The starting design is an antibody Fv that sits against a helical face of the bacterial toxin RelE2, with its heavy chain reaching over to the neighbouring strands and loops.

Target sequence: MLPIVWLASASRNLADIVGFIAQDNPAAARKLKTQIEASVLPTAEHPYVFRPGRVAGTRELVAHPNYIVVYRVTARAIEVLRVLHARQQYP

Starting design: VH: QITLKESGPTLVKPTQTLTLTCTFSGFSLDDIDIKLSWIRQPPGKALEWLASINNADDKNYNPSLKSRLTVTKDTSKNQVVLTMTNMDPVDTATYYCARFVFPLKSYWGQGTLVTVSS VL: DIQMTQSPSSLSTSVGDRVTITCRASQDIVTFLAWYQQKPGKAPKLLIYDASTLESGVASRFSGSGSGTDFTFTISSLQPEDVATYFCQQIFRYPFTFGQGTKLEIK

The predicted pose of the binder on its target:
């Protein structure tokens, strides 16, 4: 069971998404934050259950119809790299 | 492709109520991260935000104009409607409909000039 | 309300020159700032969002930087088609507010 580590980039992504929603509806923003955070928890026990990401060595999961999480599996941790809008281009 | 188009009267007399409709396509206002906004620009002056509405019918108004503004939506018609009461010649401006979406992008209609005069 | 103070209010310079326009927020807005170009009779055109991210299809000579309260917009080499009014907007907190604009002209 690997620890989950949120990189600064992903934490910033989530904070900005939540902040934008909270301008209108703080309760909806808190619900979205909780939903996205919970969506990564299965990776601790099943690191490869979700599809490969667009960048080699990464994986991505659908946290919400509008948001995906990009993570990678290392020997020591699940590293959460990005939280992106589903229509947003990356890398 | 995302489009927004403002429609309504181009000439309004003082004291009358202005009603403007924004008709949009290429997106749904059911998405949690979309705000549809009304913004105006008097000739030669800065832009002024008027109102916003989101998927959950949360509404926000410019506090200086709040008593005169109402924004509503009809998601089945892809429309957002602005009503502004007690129009005055100083309210002469181009009125824009704009979509604001995370990560802080905006998409604008072409605008419609509304002239308020006797 | 968050005031956006833009400087200079107008600027006249030559083709090929570097142009710098600044925008100062009265409160910390993180990076919730956009830059627009507007030509007479036209809707604003988004150039830069999230303070520094270039919108798709916008020429690479345009750039933005800054966070918090102090923001800078730069045209690295002015072109004839860049004659316009430029302004910033904060979208951190209602009411969303705009800078008064910088009218850019060529000598």
């Amino acid at each position: 069971m690997l620890p989950i580590v949120w990189l600064a980039s992903a934490s910033r992504n989530l904070a900005d998404i939540v902040g934008f929603i909270a301008q209108d509806n703080p309760a909806a923003a808190r619900k979205l934050k909780t939903q996205i955070e919970a969506s990564v928890l299965p990776t601790a026990e099943h690191p490869y259950v979700f599809r490969p990401g667009r960048v080699a060595g990464t994986r991505e999961l659908v946290a919400h119809p509008n948001y995906i999480v990009v993570y990678r599996v290392t020997a020591r941790a699940i590293e959460v790299l990005r939280v992106l809008h589903a229509r947003q281009q990356y890398p | 492709q995302i489009t927004l188009k403002e429609s309504g009267p181009t000439l309004v007399k003082p004291t009358q109520t202005l009603t403007l409709t924004c008709t949009f396509s290429g997106f749904s206002l059911d998405d949690i991260d979309i705000k549809l906004s009304w913004i105006r620009q008097p000739p030669g002056k800065a832009l002024e935000w008027l109102a916003s509405i989101n998927n959950a019918d949360d509404k926000n108004y410019n506090p200086s104009l709040k008593s005169r503004l109402t924004v509503t939506k009809d998601t089945s018609k892809n429309q957002v409607v602005l009503t502004m009461t007690n129009m005055d010649p100083v309210d002469t401006a181009t009125y824009y409909c704009a979509r604001f979406v995370f990560p802080l992008k905006s998409y604008w209609g072409q605008g419609t000039l509304v002239t308020v005069s006797s | 309300d968050i005031q956006m103070t833009q400087s200079p209010s107008s600027l006249s310079t030559s083709v090929g020159d570097r142009v710098t326009i600044t925008c100062r927020a009265s409160q910390d807005i993180v990076t919730f700032l956009a830059w627009y170009q507007q030509k007479p009779g036209k809707a604003p055109k988004l150039l830069i969002y999230d303070a520094s991210t270039l919108e798709s299809g916008v020429a690479s000579r345009f750039s933005g930087s800054g966070s918090g309260t102090d923001f800078t917009f730069t045209i690295s080499s002015l072109q004839p088609e860049d004659v316009a009014t430029y302004f910033c907007q904060q979208i951190f907190r209602y009411p969303f507010t705009f800078g008064q604009g910088t009218k850019l002209e060529i000598k």

Nothing here is measured: the structures and the effects on binding are all computed. Residues are numbered sequentially along each chain, and those of the antibody are marked heavy or light.

Heavy F102, in CDR-H3, rests on target D16, I17 and F20, with heavy L104 also against F20 and light F32 against D16. Further along the target helix, Q23 and D24 meet heavy K35, CDR-H2 and CDR-L3. In CDR-H1, heavy I32 touches target I21, and heavy D33 forms hydrogen bonds with target Y67 and H85. Each mutant is made from the working design, meaning the best so far, and is compared with it.

The first mutant carries heavy F102W, replacing the phenyl ring that lies on target D16, I17 and F20. Set against the starting design, its predicted binding is far superior, and it becomes the working design. The tryptophan keeps those contacts and also reaches target H85. Its larger ring system probably fills the space between helix and strand more completely.

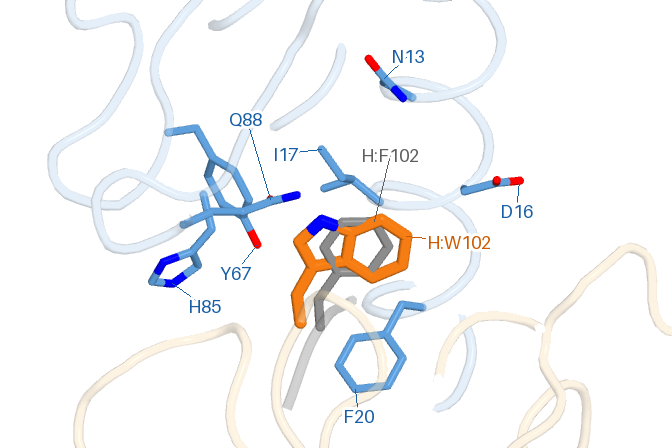
Heavy F102W is shown among target D16, I17, F20, Y67 and H85, with the old side chain gray, the new one orange and target residues blue. Each close-up shows one of several predicted models, with close polar atoms joined by dashes; a bond that most other predictions lack is treated as absent in the text.

Heavy W102G removes the side chain that now spans target D16, I17, F20 and H85. The replacement makes modelled binding far weaker, and tryptophan stays. Glycine only grazes target F20 and H85. Elsewhere, heavy D31 loses a salt bridge to target R87 and heavy D58 lets go of target N25. Lost packing is the likely main cost, perhaps compounded by a more flexible loop.

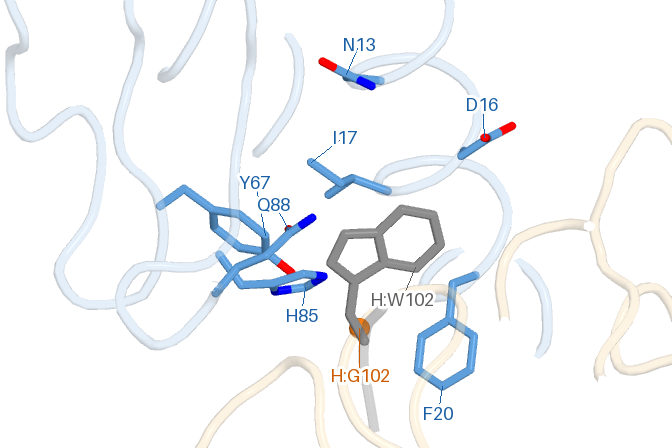
Heavy W102G is shown with target D16, I17, F20, Y67 and H85.

Light V30R changes a CDR-L1 valine that has only marginal contact with target D16. Predicted affinity afterwards stands above that of the working design, and the replacement is carried forward. The arginine forms a salt bridge with target D16, while heavy D33 gains a hydrogen bond to target N66 and heavy N54 eases off target D24. A long, positive side chain plausibly suits this spot because it can reach and pair with a carboxylate that valine cannot use.

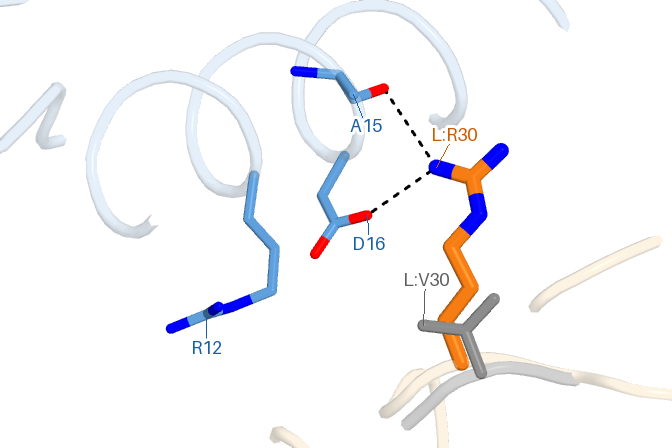
Light V30R is shown beside target R12, A15 and D16.

The next mutant combines heavy D58N and heavy V101A. The aspartate lies against target D24 and N25, with a hydrogen bond to N25, and the valine just brushes target F20. Under this pair, computed affinity moves upward, and both enter the working design. Each new residue makes the same contacts as the old one. Heavy D33 shifts toward target I21, giving up its packing on Y67 and its hydrogen bonds to N66 and H85. Removing a negative charge beside target D24 is a reasonable explanation, but the share of each replacement is unknown.

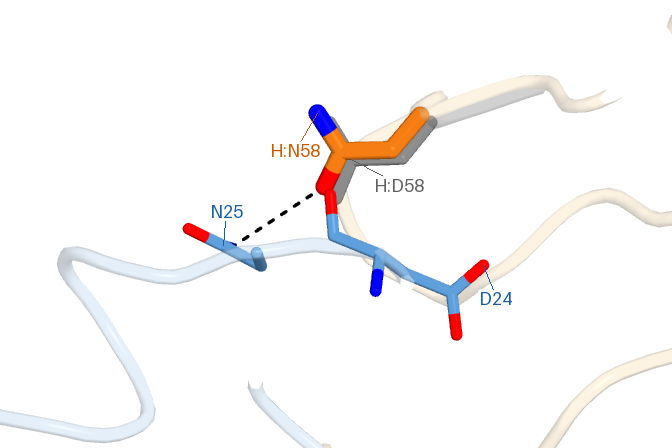
Heavy D58N is shown with target D24 and N25.

Heavy N54Y and heavy L104K replace an asparagine at the fringe of target D24 and N25 and a leucine resting on target F20. Once they are made, the antibody is expected to grip more loosely than the working design does, so neither is kept. The tyrosine settles on target D24 and N25, and the lysine leaves F20 for a salt bridge with D16. Heavy N58 trades its hydrogen bond to target N25 for one to the backbone of D24. The new contacts may not repay the loss of nonpolar cover on target F20, though either replacement could be responsible.

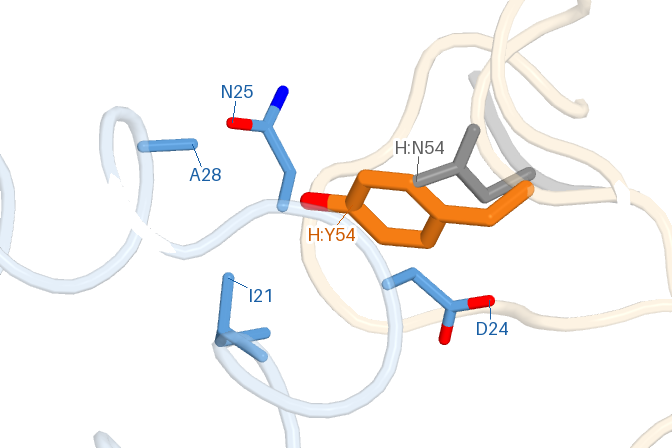
Heavy N54Y is shown near target I21, D24, N25 and A28.

Light R30K and light F92L alter the arginine paired with target D16 and a phenylalanine whose backbone bonds to target Q23. Compared with the working design, this mutant is indistinguishable in predicted binding, and it is not adopted. Lysine keeps the salt bridge and leucine keeps the backbone hydrogen bond. It appears that either positive side chain serves at light 30, and that the main-chain contact at light 92 needs no aromatic ring.

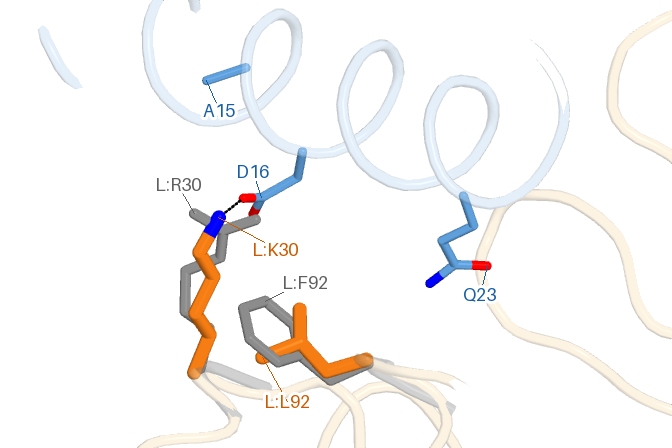
Light R30K and light F92L are shown with target A15, D16 and Q23.

Heavy D31Y and heavy D33S change the aspartates that face the target from CDR-H1. The first has a hydrogen bond to target N66 and a salt bridge to R87, while the second touches target I21 and bonds to Y67. Together the replacements make predicted binding weaker, and both are set aside. The tyrosine merely leans on target N66, the serine scarcely reaches the target, and heavy I32 loses contact with target L32. The loss of polar pairings probably matters, although this mutant cannot divide the cost between the positions.

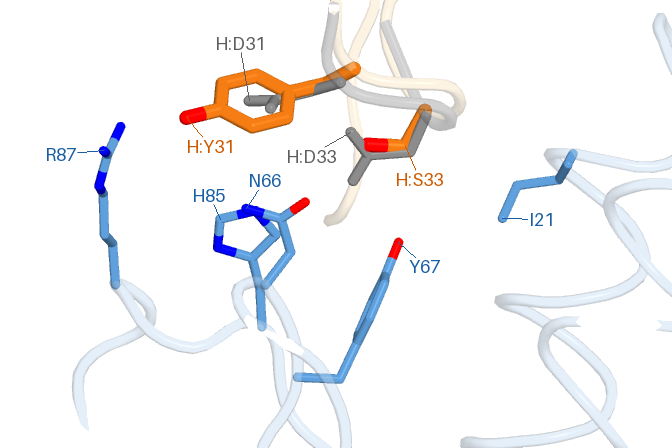
Heavy D31Y and heavy D33S are shown with target I21, N66, Y67, H85 and R87.

Heavy W102L puts an aliphatic side chain in place of the indole, which in the working design covers target D16, I17, F20, Y67 and H85. Modelled affinity then stands below that of the working design, which keeps its tryptophan. Leucine holds target I17, F20 and Y67 and adds I21, but it misses D16 and H85. Read alongside phenylalanine and glycine, this suggests that nonpolar bulk does part of the job and that the breadth of the indole supplies the rest.

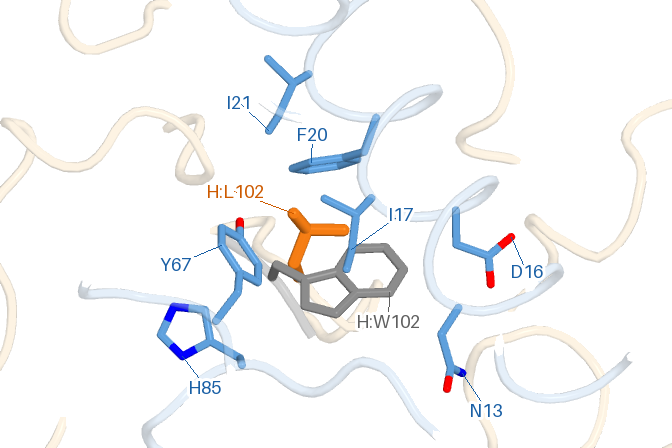
Heavy W102L is shown among target D16, I17, F20, I21, Y67 and H85.

Heavy K35Y replaces a lysine that lies along target F20, donates hydrogen bonds to the F20 backbone and to Q23, and forms a salt bridge with D24. Under this replacement, predicted affinity moves sharply downward, and the lysine is retained. Tyrosine touches target F20 and D24 and bonds to D24, but the salt bridge and the lysine's hydrogen bonds are gone. The antibody also shifts on the target, and heavy D31 parts from target R87. A rigid, neutral ring seems to fit poorly where a flexible, charged side chain gathers several partners.

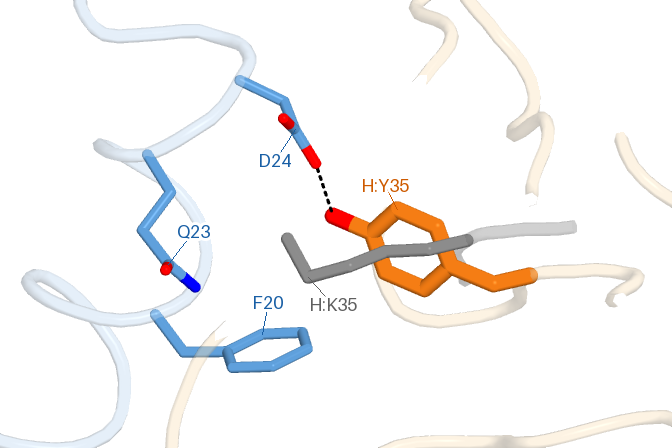
Heavy K35Y is shown with target F20, Q23 and D24.

Heavy L104F and light I91L change the leucine on target F20 and an isoleucine whose backbone bonds to target Q23. With both in place, the antibody is predicted to hold the target less tightly, and the working design stands. Both contacts survive and heavy D33 gains a hydrogen bond to target H85, but light D50 now lies close to target D16. Repulsion between these carboxylates may contribute, since the contacts of the replaced residues do not themselves explain the result.

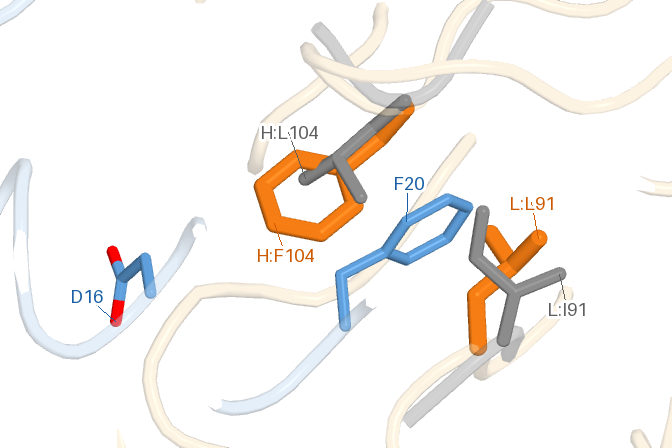
Heavy L104F and light I91L are shown with target D16 and F20.

Light F32Y adds a hydroxyl to a ring that rests on target D16 and F20. Set against the working design, the mutant is inferior in computed binding and is dropped. Tyrosine stays on target D16 and bonds to both its side chain and its backbone, but no longer lies against F20. Heavy W102 also loses target Y67. Hydrogen bonds that replace ones to water often gain little, and here they may not make up for the lost packing.

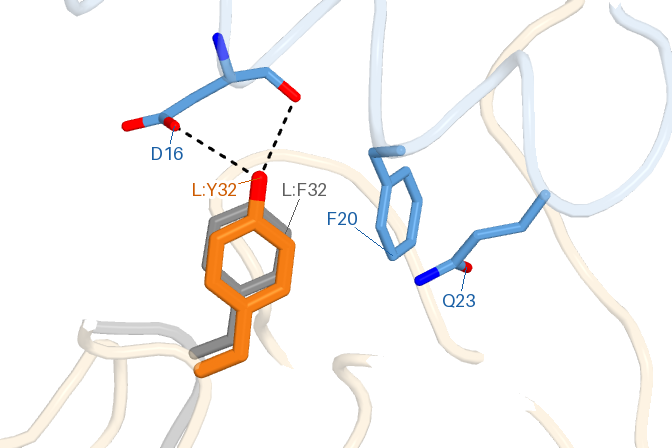
Light F32Y is shown beside target D16, F20 and Q23.

Heavy D31L and heavy P103S replace the aspartate that engages target N66 and R87 and a CDR-H3 proline that sits against target Q88. The pair makes predicted binding much weaker and is not carried forward. Leucine loses the salt bridge and hardly meets target N66, while serine forms a hydrogen bond with Q88. Heavy W102 exchanges target Y67 for L84, and heavy L104 comes off target F20. Both the missing charge and a loop no longer stiffened by proline are plausible causes.

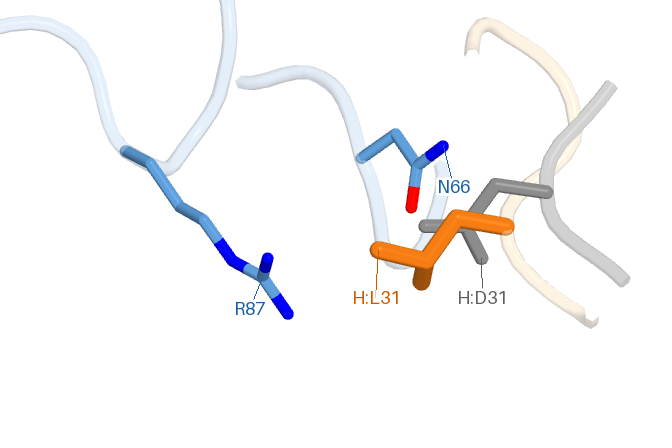
Heavy D31L is shown with target N66 and R87.

Heavy K35H puts an imidazole in place of the lysine that links target F20, Q23 and D24. Expected affinity stands below that of the working design, so lysine remains. Histidine makes only glancing contact with target F20 and D24. It is probably too short, and too seldom charged, to sustain the same polar network.

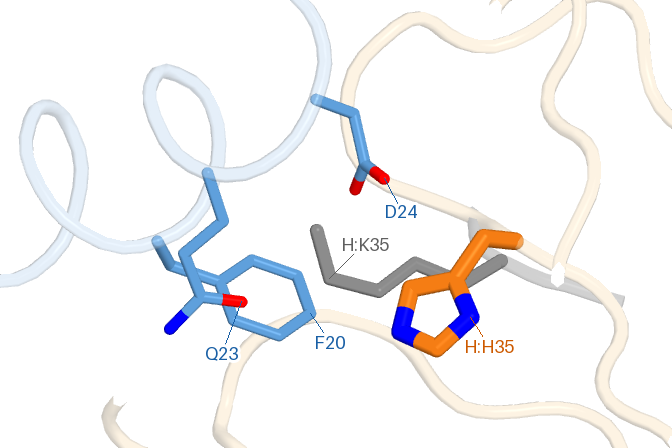
Heavy K35H is shown with target F20, Q23 and D24.

Heavy N58Q lengthens the amide that touches target D24 and N25 and bonds to N25. Computed affinity does not move appreciably, and the working design keeps asparagine. Glutamine retains its packing and hydrogen bond at target N25 while drawing away from D24. Either neutral amide seems adequate here.

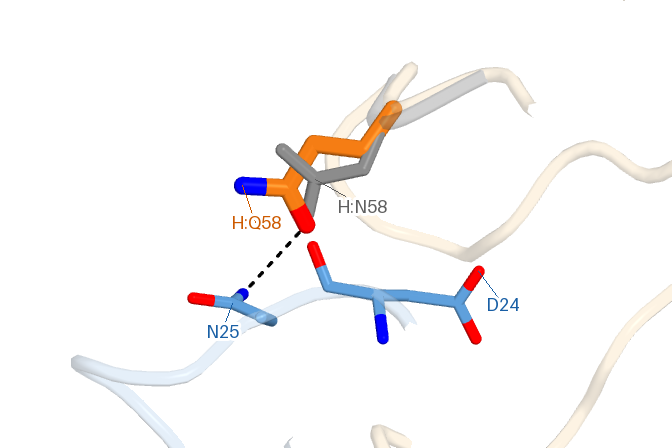
Heavy N58Q is shown beside target D24 and N25.

Heavy D33N neutralizes the aspartate that touches target I21 and bonds to Y67. Once it is made, the antibody is predicted to grip about as tightly as the working design, which is left unchanged. Asparagine rests on target F20 instead. Heavy D31 gains a bond to target H85, heavy L104 moves from target F20 to H85 and R87, and heavy I32 and W102 lose target L32 and Y67 respectively. Gains and losses may cancel, and the charge at heavy 33 looks dispensable.

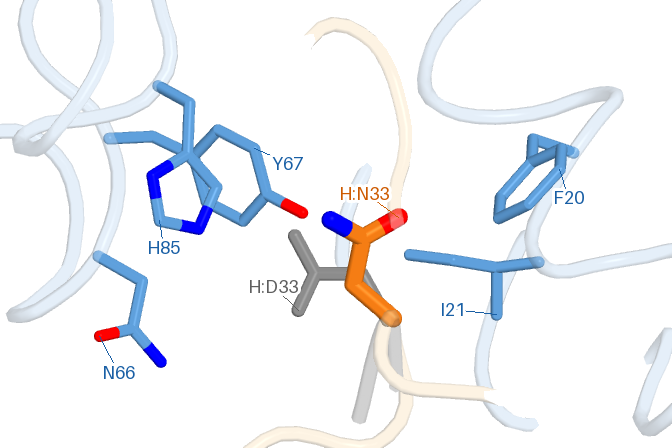
Heavy D33N is shown among target F20, I21, N66, Y67 and H85.

Heavy K35R exchanges the lysine at target F20, Q23 and D24 for another positive residue. Compared with the working design, its predicted binding is inferior, and it is not adopted. Arginine reproduces the lysine's contacts, so these do not explain the decline. Nearby, heavy D33 gains bonds to target N66 and H85, while heavy D31 loses its salt bridge to target R87. The bulkier guanidinium may fit only by disturbing the rest of CDR-H1.

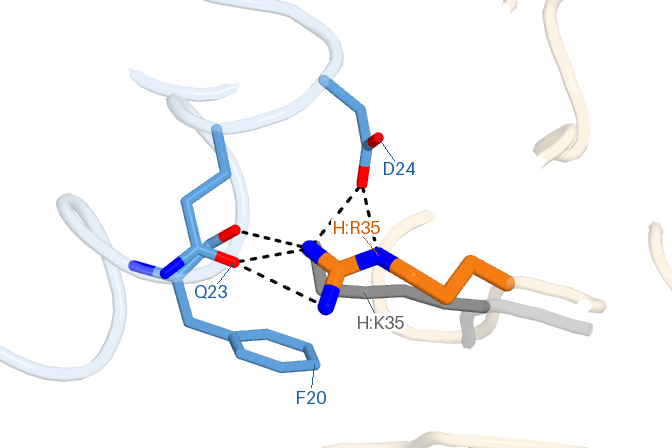
Heavy K35R is shown with target F20, Q23 and D24.

The best design of the series carries heavy D58N, V101A and F102W together with light V30R. Its predicted binding is far better than that of the starting design, and its interface is modelled with confidence.

Final design: VH: QITLKESGPTLVKPTQTLTLTCTFSGFSLDDIDIKLSWIRQPPGKALEWLASINNADNKNYNPSLKSRLTVTKDTSKNQVVLTMTNMDPVDTATYYCARFAWPLKSYWGQGTLVTVSS VL: DIQMTQSPSSLSTSVGDRVTITCRASQDIRTFLAWYQQKPGKAPKLLIYDASTLESGVASRFSGSGSGTDFTFTISSLQPEDVATYFCQQIFRYPFTFGQGTKLEIK

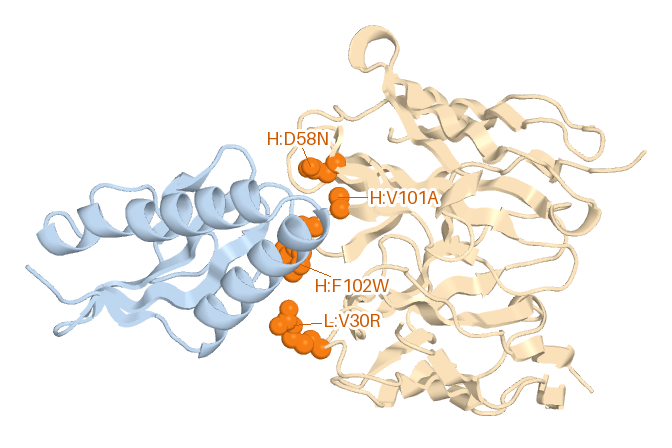
The final complex is shown with the target pale blue, the antibody pale orange and the side chains that differ from the start as orange spheres.

The predictions favor a binder that covers the nonpolar surface around target I17 and F20 and meets the surrounding charges with their opposites. Heavy 102 and heavy 35 carry the interface most clearly. The first does best with tryptophan, broad enough to reach from the target helix to Y67 and H85. The second does best with lysine, which ties together target F20, Q23 and D24 and which even arginine does not match. Light 30 favors a positive residue opposite target D16, and light 32 favors phenylalanine over tyrosine. Paired replacements give less certain support for aspartate at heavy 31 facing target R87, a neutral amide at heavy 58 beside target D24, alanine at heavy 101, proline at heavy 103 and leucine at heavy 104. Heavy 33 tolerates asparagine, and light 92 appears to accept leucine.

The same predictions argue against shrinking heavy 102, changing the size or charge of heavy 35, and, more tentatively, giving up the salt bridge to target R87. They also caution against judging a replacement by the polar contacts it adds, since mutants that gain a hydrogen bond or salt bridge to target D16 at the expense of packing on F20 are expected to bind less well.